The starting design is a 94-residue minibinder against an ADF-H domain of mouse twinfilin-1, an actin-binding protein.

Target sequence: SHQTGIQASEDVKEIFARARNGKYRLLKISIENEQLVVGSCSPPSDSWEQDYDSFVLPLLEDKQPCYVLFRLDSQNAQGYEWIFIAWSPDHSHVRQKMLYAATRATLKKEFGGGHIKDEVFGTVKEDVSLHGYKKYLL

Starting binder sequence: MKYVKLTEKQKEKIAKLSKKKFKKKKYSIRRDGGYLFILISAEAIFEILSDLKDLLEKYKNEKNIIVVFVTKDLKMEAIKVTIKELEEFLKEQQ

Backbone model:
Amino acid sequence: SHQTGIQASEDVKEIFARARNGKYRLLKISIENEQLVVGSCSPPSDSWEQDYDSFVLPLLEDKQPCYVLFRLDSQNAQGYEWIFIAWSPDHSHVRQKMLYAATRATLKKEFGGGHIKDEVFGTVKEDVSLHGYKKYLL
Amino acid sequence: MKYVKLTEKQKEKIAKLSKKKFKKKKYSIRRDGGYLFILISAEAIFEILSDLKDLLEKYKNEKNIIVVFVTKDLKMEAIKVTIKELEEFLKEQQ
Repeated sequence: SHQTGIQASEDVKEIFARARNGKYRLLKISIENEQLVVGSCSPPSDSWEQDYDSFVLPLLEDKQPCYVLFRLDSQNAQGYEWIFIAWSPDHSHVRQKMLYAATRATLKKEFGGGHIKDEVFGTVKEDVSLHGYKKYLL
Repeated sequence: MKYVKLTEKQKEKIAKLSKKKFKKKKYSIRRDGGYLFILISAEAIFEILSDLKDLLEKYKNEKNIIVVFVTKDLKMEAIKVTIKELEEFLKEQQ
């Protein structure tokens, strides 16, 4: 209630650092009580392509937006490369869709934009599945 | 609503305007290219919602609205929205 905008707490920033160092394949990030929160952390299991659909798609709720940061196996000069996924299903409340749109740039800043290779947006799971991501790249 | 891509020229204009206008009000409304642009400081979004609620009566017939959320370091996210969607967002922030 004192906040004029949304930001990441120190706990969330620590999780981001561990993720960038290779601990996690995937982070699901939500907005709760006007704060960014990490709802799920998943370590890598296999290659990024083999992990993708089984890690990402079950986390997407039909009526609730979220963000997903998904780690590729490739690296750039700053470390592992990531896909930023913005999930905004049509049946979610307008206030939630607007809040996630308003906070997207802040999350990228807090995680570190130099680590993000690609961004994908979806309103249905096909948009953000592995197939959808590869189609987006074309 | 839909995310939209801003051109580099649009980003430059918005960056300059944001630096100037956000010192006093944390939003700016202007018409450009057939659209109503509503620029909002991402860091102050909860602060300005009541001000915007009153102003939307002036724009209730507007059909082409782009909202741009701008951070202090000038990162931007733009969405095309309907007036109904924007009203619902502001109504819930009473």

All structures and binding effects here are computed by a model, not measured.

The binder lies along the target helix spanning Val94 to Lys109. Binder Met1, Tyr3, Phe69, Ile79 and Phe89 cover a nonpolar patch around target Met98, Ala101 and Ala102, while binder Glu77 forms salt bridges with target Arg104 and Lys108. To one side, binder Phe46 rests among target Thr4, Gly5, Ile6, Glu34 and Leu99. Each candidate is compared with the reference, the best design so far, initially this one.

## Candidate 1: position 47

If the binder takes on glutamate 47 to aspartate, its engagement with the target will likely be preserved. The shorter acid hydrogen-bonds to the backbone of target His2, Gln3 and Thr4, but neighbouring binder residues lose their backbone bonds to Thr4. Gains and losses may cancel, and the reference stays.

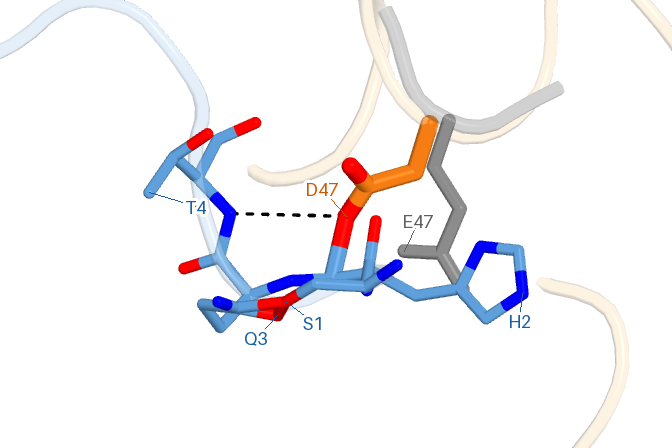
Glutamate 47 to aspartate, with the old side chain gray, the new one orange and target Ser1 to Thr4 blue. Each close-up shows one of several predicted models, with close polar atoms joined by dashes; the text goes by what most predictions agree on, which may be fewer bonds.

## Candidate 2: positions 46, 73 and 92

Incorporating phenylalanine 46 to glycine, aspartate 73 to threonine and glutamate 92 to lysine is predicted to reduce affinity sharply. No reliable pose emerges. Removing the ring beside target Leu99 could contribute, as could placing a positive charge near target Arg95.

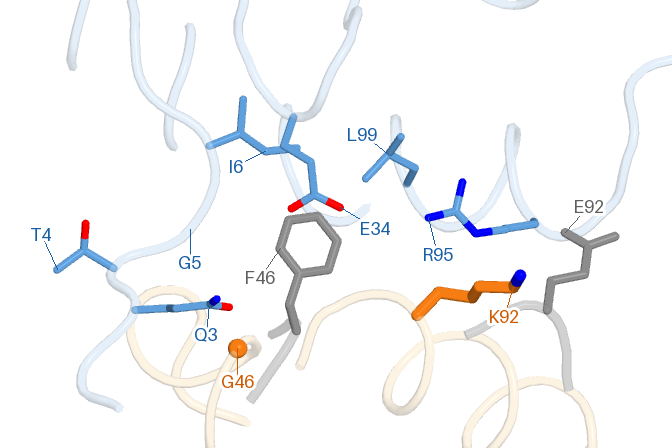
Phenylalanine 46 to glycine and glutamate 92 to lysine, with target Glu34, Arg95 and Leu99.

## Candidate 3: positions 46 and 73

Swapping phenylalanine 46 to aspartate and aspartate 73 to threonine pushes predicted binding far downward. The binder again cannot be placed with confidence. Target Glu34 may repel the new acid, but Thr73, shared with the previous candidate, is also suspect.

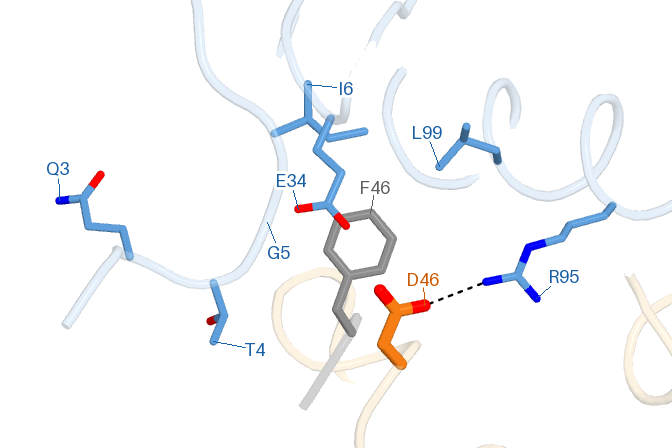
Phenylalanine 46 to aspartate, with target Ile6, Glu34 and Leu99.

## Candidate 4: positions 46 and 47

If the binder takes on phenylalanine 46 to tryptophan and glutamate 47 to histidine, engagement will likely be impaired. Tryptophan still reaches target Glu34 and Leu99, but both positions let go of the target's N-terminal loop. Backbone bonds to that loop also disappear, plausibly adding to the cost.

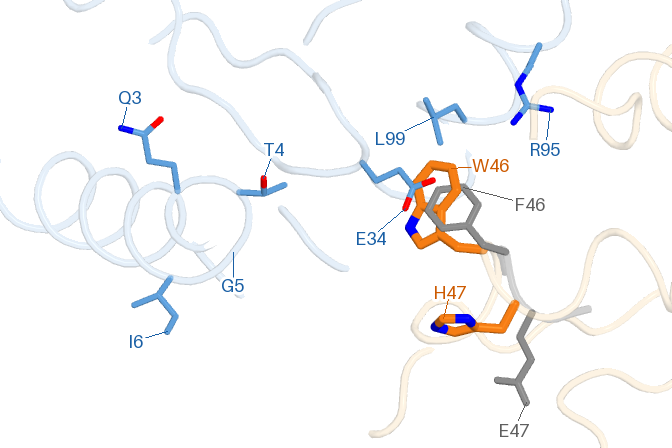
Phenylalanine 46 to tryptophan and glutamate 47 to histidine, with target Thr4, Glu34 and Leu99.

## Candidate 5: position 75

Incorporating lysine 75 to glycine is expected to boost affinity. Either residue only grazes target Ala105, so the contacts do not explain the gain. Removing a positive charge near a basic target surface may help. Gly75 enters the reference.

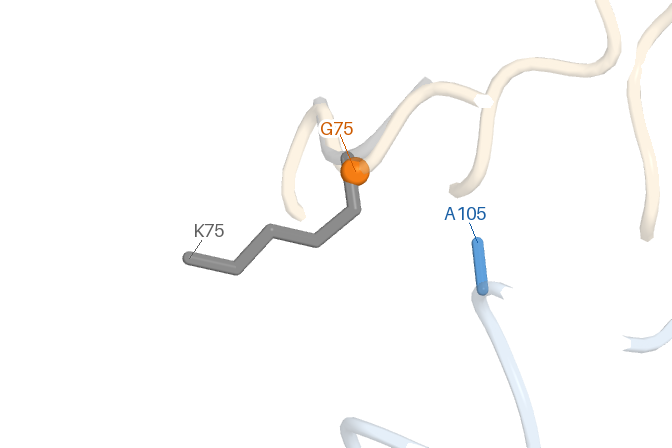
Lysine 75 to glycine, with target Ala105.

## Candidate 6: positions 45, 46 and 93

Together, isoleucine 45 to phenylalanine, phenylalanine 46 to asparagine and glutamine 93 to glycine push modelled binding upward. Position 45 trades a backbone bond to target Thr4 for packing against target Met98, Leu99 and Ala102. Asn46 hydrogen-bonds to target Glu34 and Arg95, while position 93 releases Arg95. The nonpolar anchor seems to move from 46 to 45, and all three swaps carry forward.

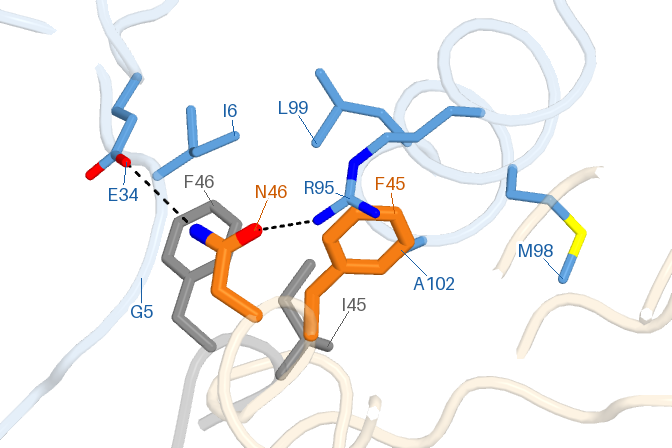
Isoleucine 45 to phenylalanine and phenylalanine 46 to asparagine, with target Glu34, Arg95, Met98 and Leu99.

## Candidate 7: positions 3, 69 and 88

With tyrosine 3 to valine, phenylalanine 69 to leucine and glutamate 88 to phenylalanine, engagement will likely be severely impaired. The pose is too uncertain to interpret. Both lost rings cover target Ala101 in the reference, suggesting poorer packing, though the swap beside target Val94 may also matter.

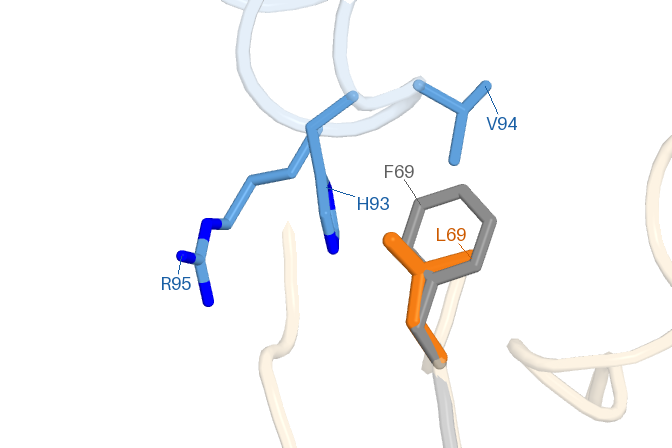
Phenylalanine 69 to leucine, with the old binder overlaid on the new pose and target His93, Val94 and Arg95.

## Candidate 8: positions 43 and 73

Incorporating glutamate 43 to tyrosine and aspartate 73 to tyrosine is predicted to reduce affinity slightly. Position 43 shifts from target Thr4 to Gly5. Tyr73 still touches target Lys109 but cannot keep the salt bridge, a possible source of the small loss.

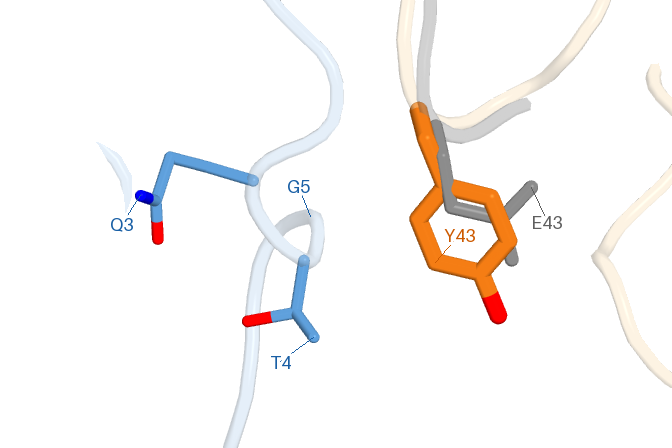
Glutamate 43 to tyrosine, with target Gln3, Thr4 and Gly5.

## Candidate 9: positions 3 and 44

Swapping tyrosine 3 to phenylalanine and alanine 44 to isoleucine pushes computed binding steeply downward. The ring keeps target Ala101, Arg104 and Phe121 but loses Ala86, and Ile44 newly meets target Gln3. These modest changes leave unclear whether the missing hydroxyl or the added bulk costs so much.

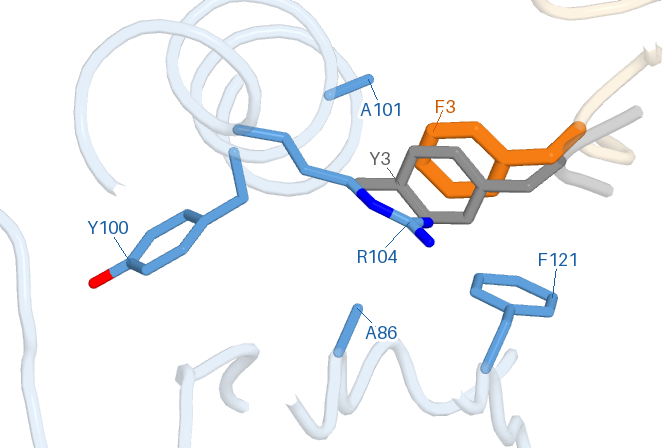
Tyrosine 3 to phenylalanine, with target Ala86, Ala101, Arg104 and Phe121.

## Candidate 10: positions 71, 77 and 85

If the binder takes on threonine 71 to lysine, glutamate 77 to aspartate and glutamate 85 to tryptophan, engagement will likely be greatly impaired. Lys71 gains hydrogen bonds to the target helix, and Trp85 lies against target Val94 and Met98. However, the shorter Asp77 keeps the salt bridge to target Arg104 and loses Lys108. That loss and a more positive binder may outweigh the gains.

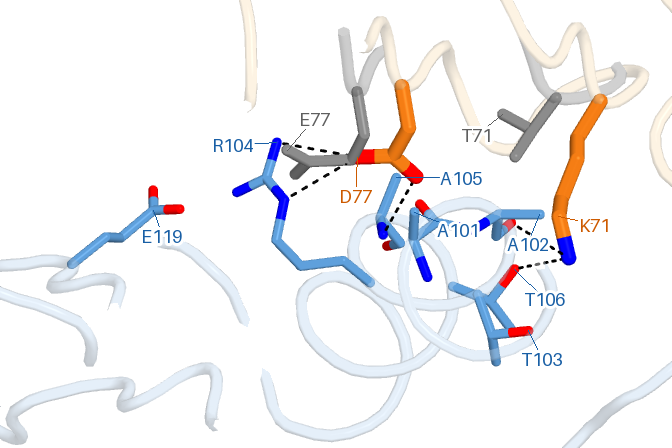
Threonine 71 to lysine and glutamate 77 to aspartate, with target Ala102, Arg104 and Thr106.

## Candidate 11: position 79

Incorporating isoleucine 79 to leucine is not expected to alter affinity appreciably. Leucine keeps target Ala101 and gives up Met98, which other binder residues still cover, perhaps explaining the tolerance. The reference retains isoleucine.

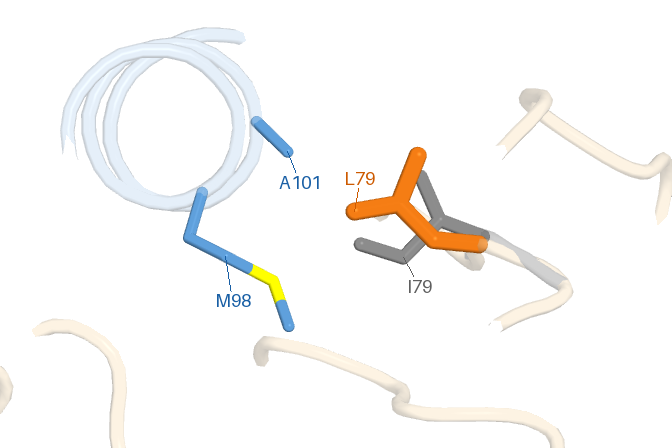
Isoleucine 79 to leucine, with target Met98 and Ala101.

## Candidate 12: positions 1, 77 and 89

Together, methionine 1 to aspartate, glutamate 77 to tyrosine and phenylalanine 89 to methionine push predicted binding far downward. No dependable pose results. The swaps remove the acid that pairs with target Arg104 and Lys108 and alter side chains covering target Met98, and either change could be responsible.

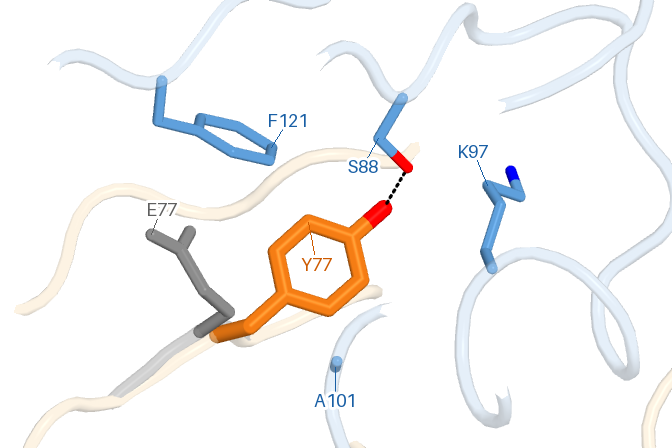
Glutamate 77 to tyrosine, with the old binder overlaid on the new pose and target Lys97, Ala101 and Phe121.

## Candidate 13: position 45

If the binder takes on phenylalanine 45 to tyrosine, engagement will likely be impaired. The ring keeps its partners and adds hydrogen bonds to the backbone of target Arg95 and Leu99. Those bonds may not repay the cost of stripping water from a hydroxyl in a nonpolar site.

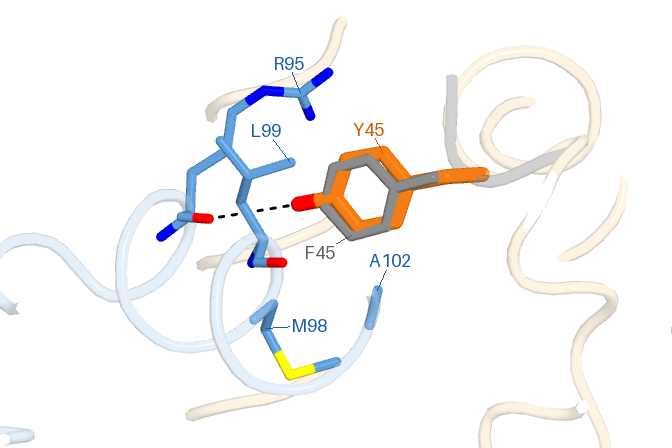
Phenylalanine 45 to tyrosine, with target Arg95, Met98, Leu99 and Ala102.

## Candidate 14: position 45

Returning phenylalanine 45 to isoleucine is predicted to reduce affinity sharply. Isoleucine loses target Met98 and only brushes Leu99 and Ala102, while binder Asn46 loses its bond to target Arg95. With Phe46 gone, this branched side chain seems too short to anchor the region.

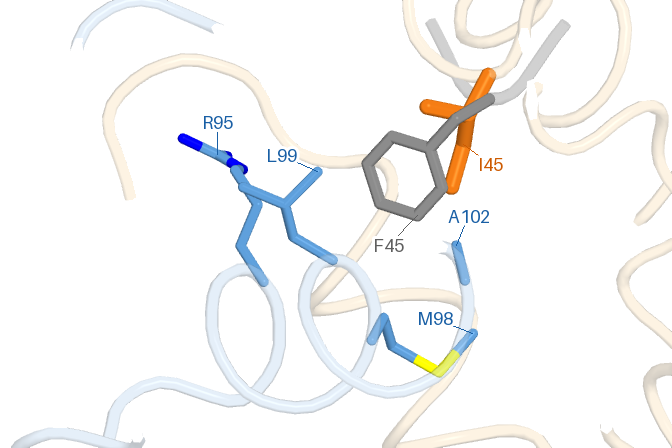
Phenylalanine 45 to isoleucine, with target Met98, Leu99 and Ala102.

## Candidate 15: positions 3, 43 and 79

Swapping tyrosine 3 to valine, glutamate 43 to glutamine and isoleucine 79 to leucine pushes modelled binding far downward. Valine keeps only target Phe121, losing Ala86, Ala101 and Arg104, although Gln43 gains backbone bonds to target Thr4 and Gly5. Since Leu79 alone is roughly neutral, the lost ring is a likely cause, but Gln43 is not excluded.

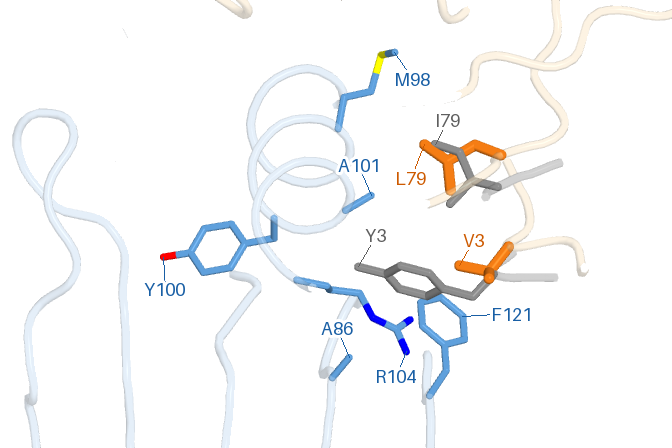
Tyrosine 3 to valine and isoleucine 79 to leucine, with target Met98, Ala101, Arg104 and Phe121.

## Candidate 16: positions 45 and 93

With phenylalanine 45 to methionine and glycine 93 to serine, engagement will likely be enhanced. Flexible methionine still reaches target Met98 and Leu99, and serine restores a hydrogen bond from position 93 to target Arg95, though binder Asn46 releases target Glu34. Either swap could supply the gain, and both enter the reference.

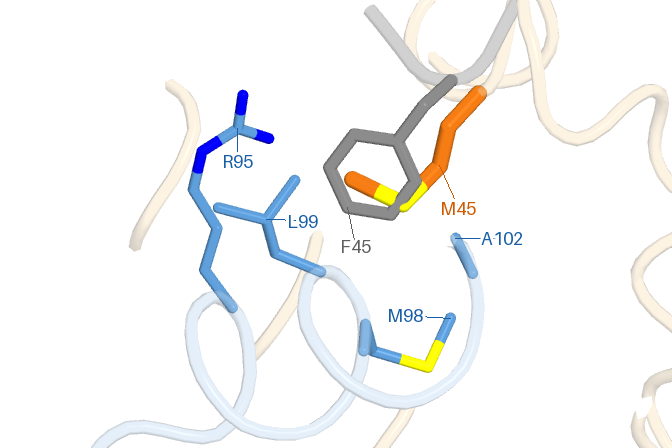
Phenylalanine 45 to methionine, with target Arg95, Met98 and Leu99.

## Candidate 17: positions 43 and 69

Incorporating glutamate 43 to leucine and phenylalanine 69 to methionine is expected to reduce affinity greatly. Position 43 moves from target Gly5 to Thr4, and Met69 loses target Met98 while picking up Ser1. Binder Met45 and Asp73 also lose target Leu99 and Lys109 respectively, suggesting a looser fit along the helix.

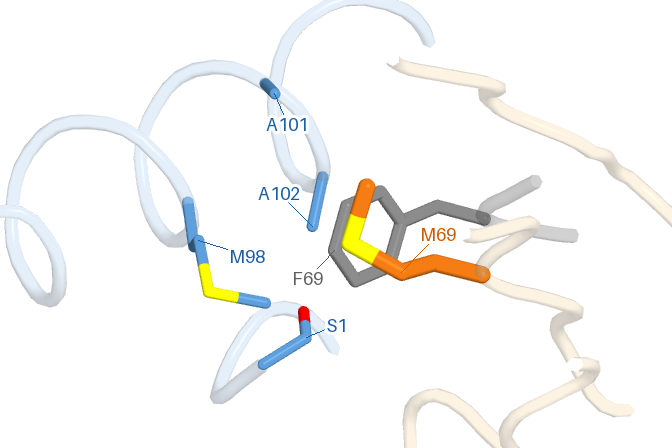
Phenylalanine 69 to methionine, with target Ser1, Met98, Ala101 and Ala102.

## What the target asks of a binder

Candidate 16 is the best overall and is predicted to bind far better than the start, from which it differs by Met45, Asn46, Gly75 and Ser93.

Final binder sequence: MKYVKLTEKQKEKIAKLSKKKFKKKKYSIRRDGGYLFILISAEAMNEILSDLKDLLEKYKNEKNIIVVFVTKDLGMEAIKVTIKELEEFLKESQ

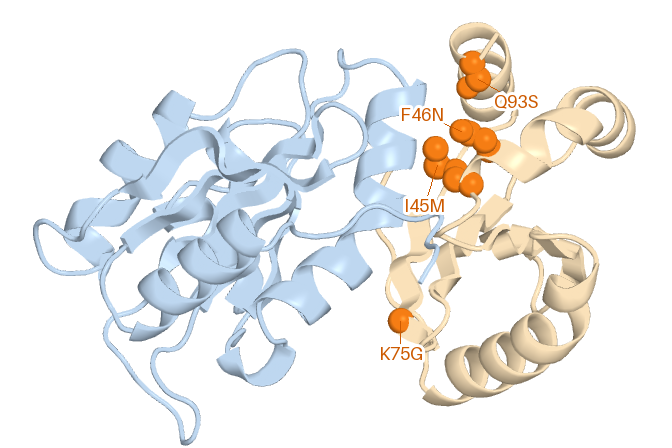
The final complex, with the target pale blue, the binder pale orange and side chains that differ from the start as orange spheres.

The predictions favor nonpolar cover over target Met98, Leu99, Ala101 and Ala102. On the binder, that means methionine or phenylalanine at 45, isoleucine or leucine at 79, and keeping Met1, Tyr3, Phe69 and Phe89, although the evidence for those four comes from combined swaps.

Around that patch, they favor partners for the target's basic residues: binder Glu77 for Arg104 and Lys108, binder Asp73 for Lys109, and binder Asn46 and Ser93 for Arg95. Glycine is preferred to lysine at binder position 75.

They disfavor tyrosine or isoleucine at binder position 45 and, less certainly, removing the rings at 3 and 69, shortening the acid at 77, adding positive charge, or giving up Phe46 without a nonpolar anchor at 45.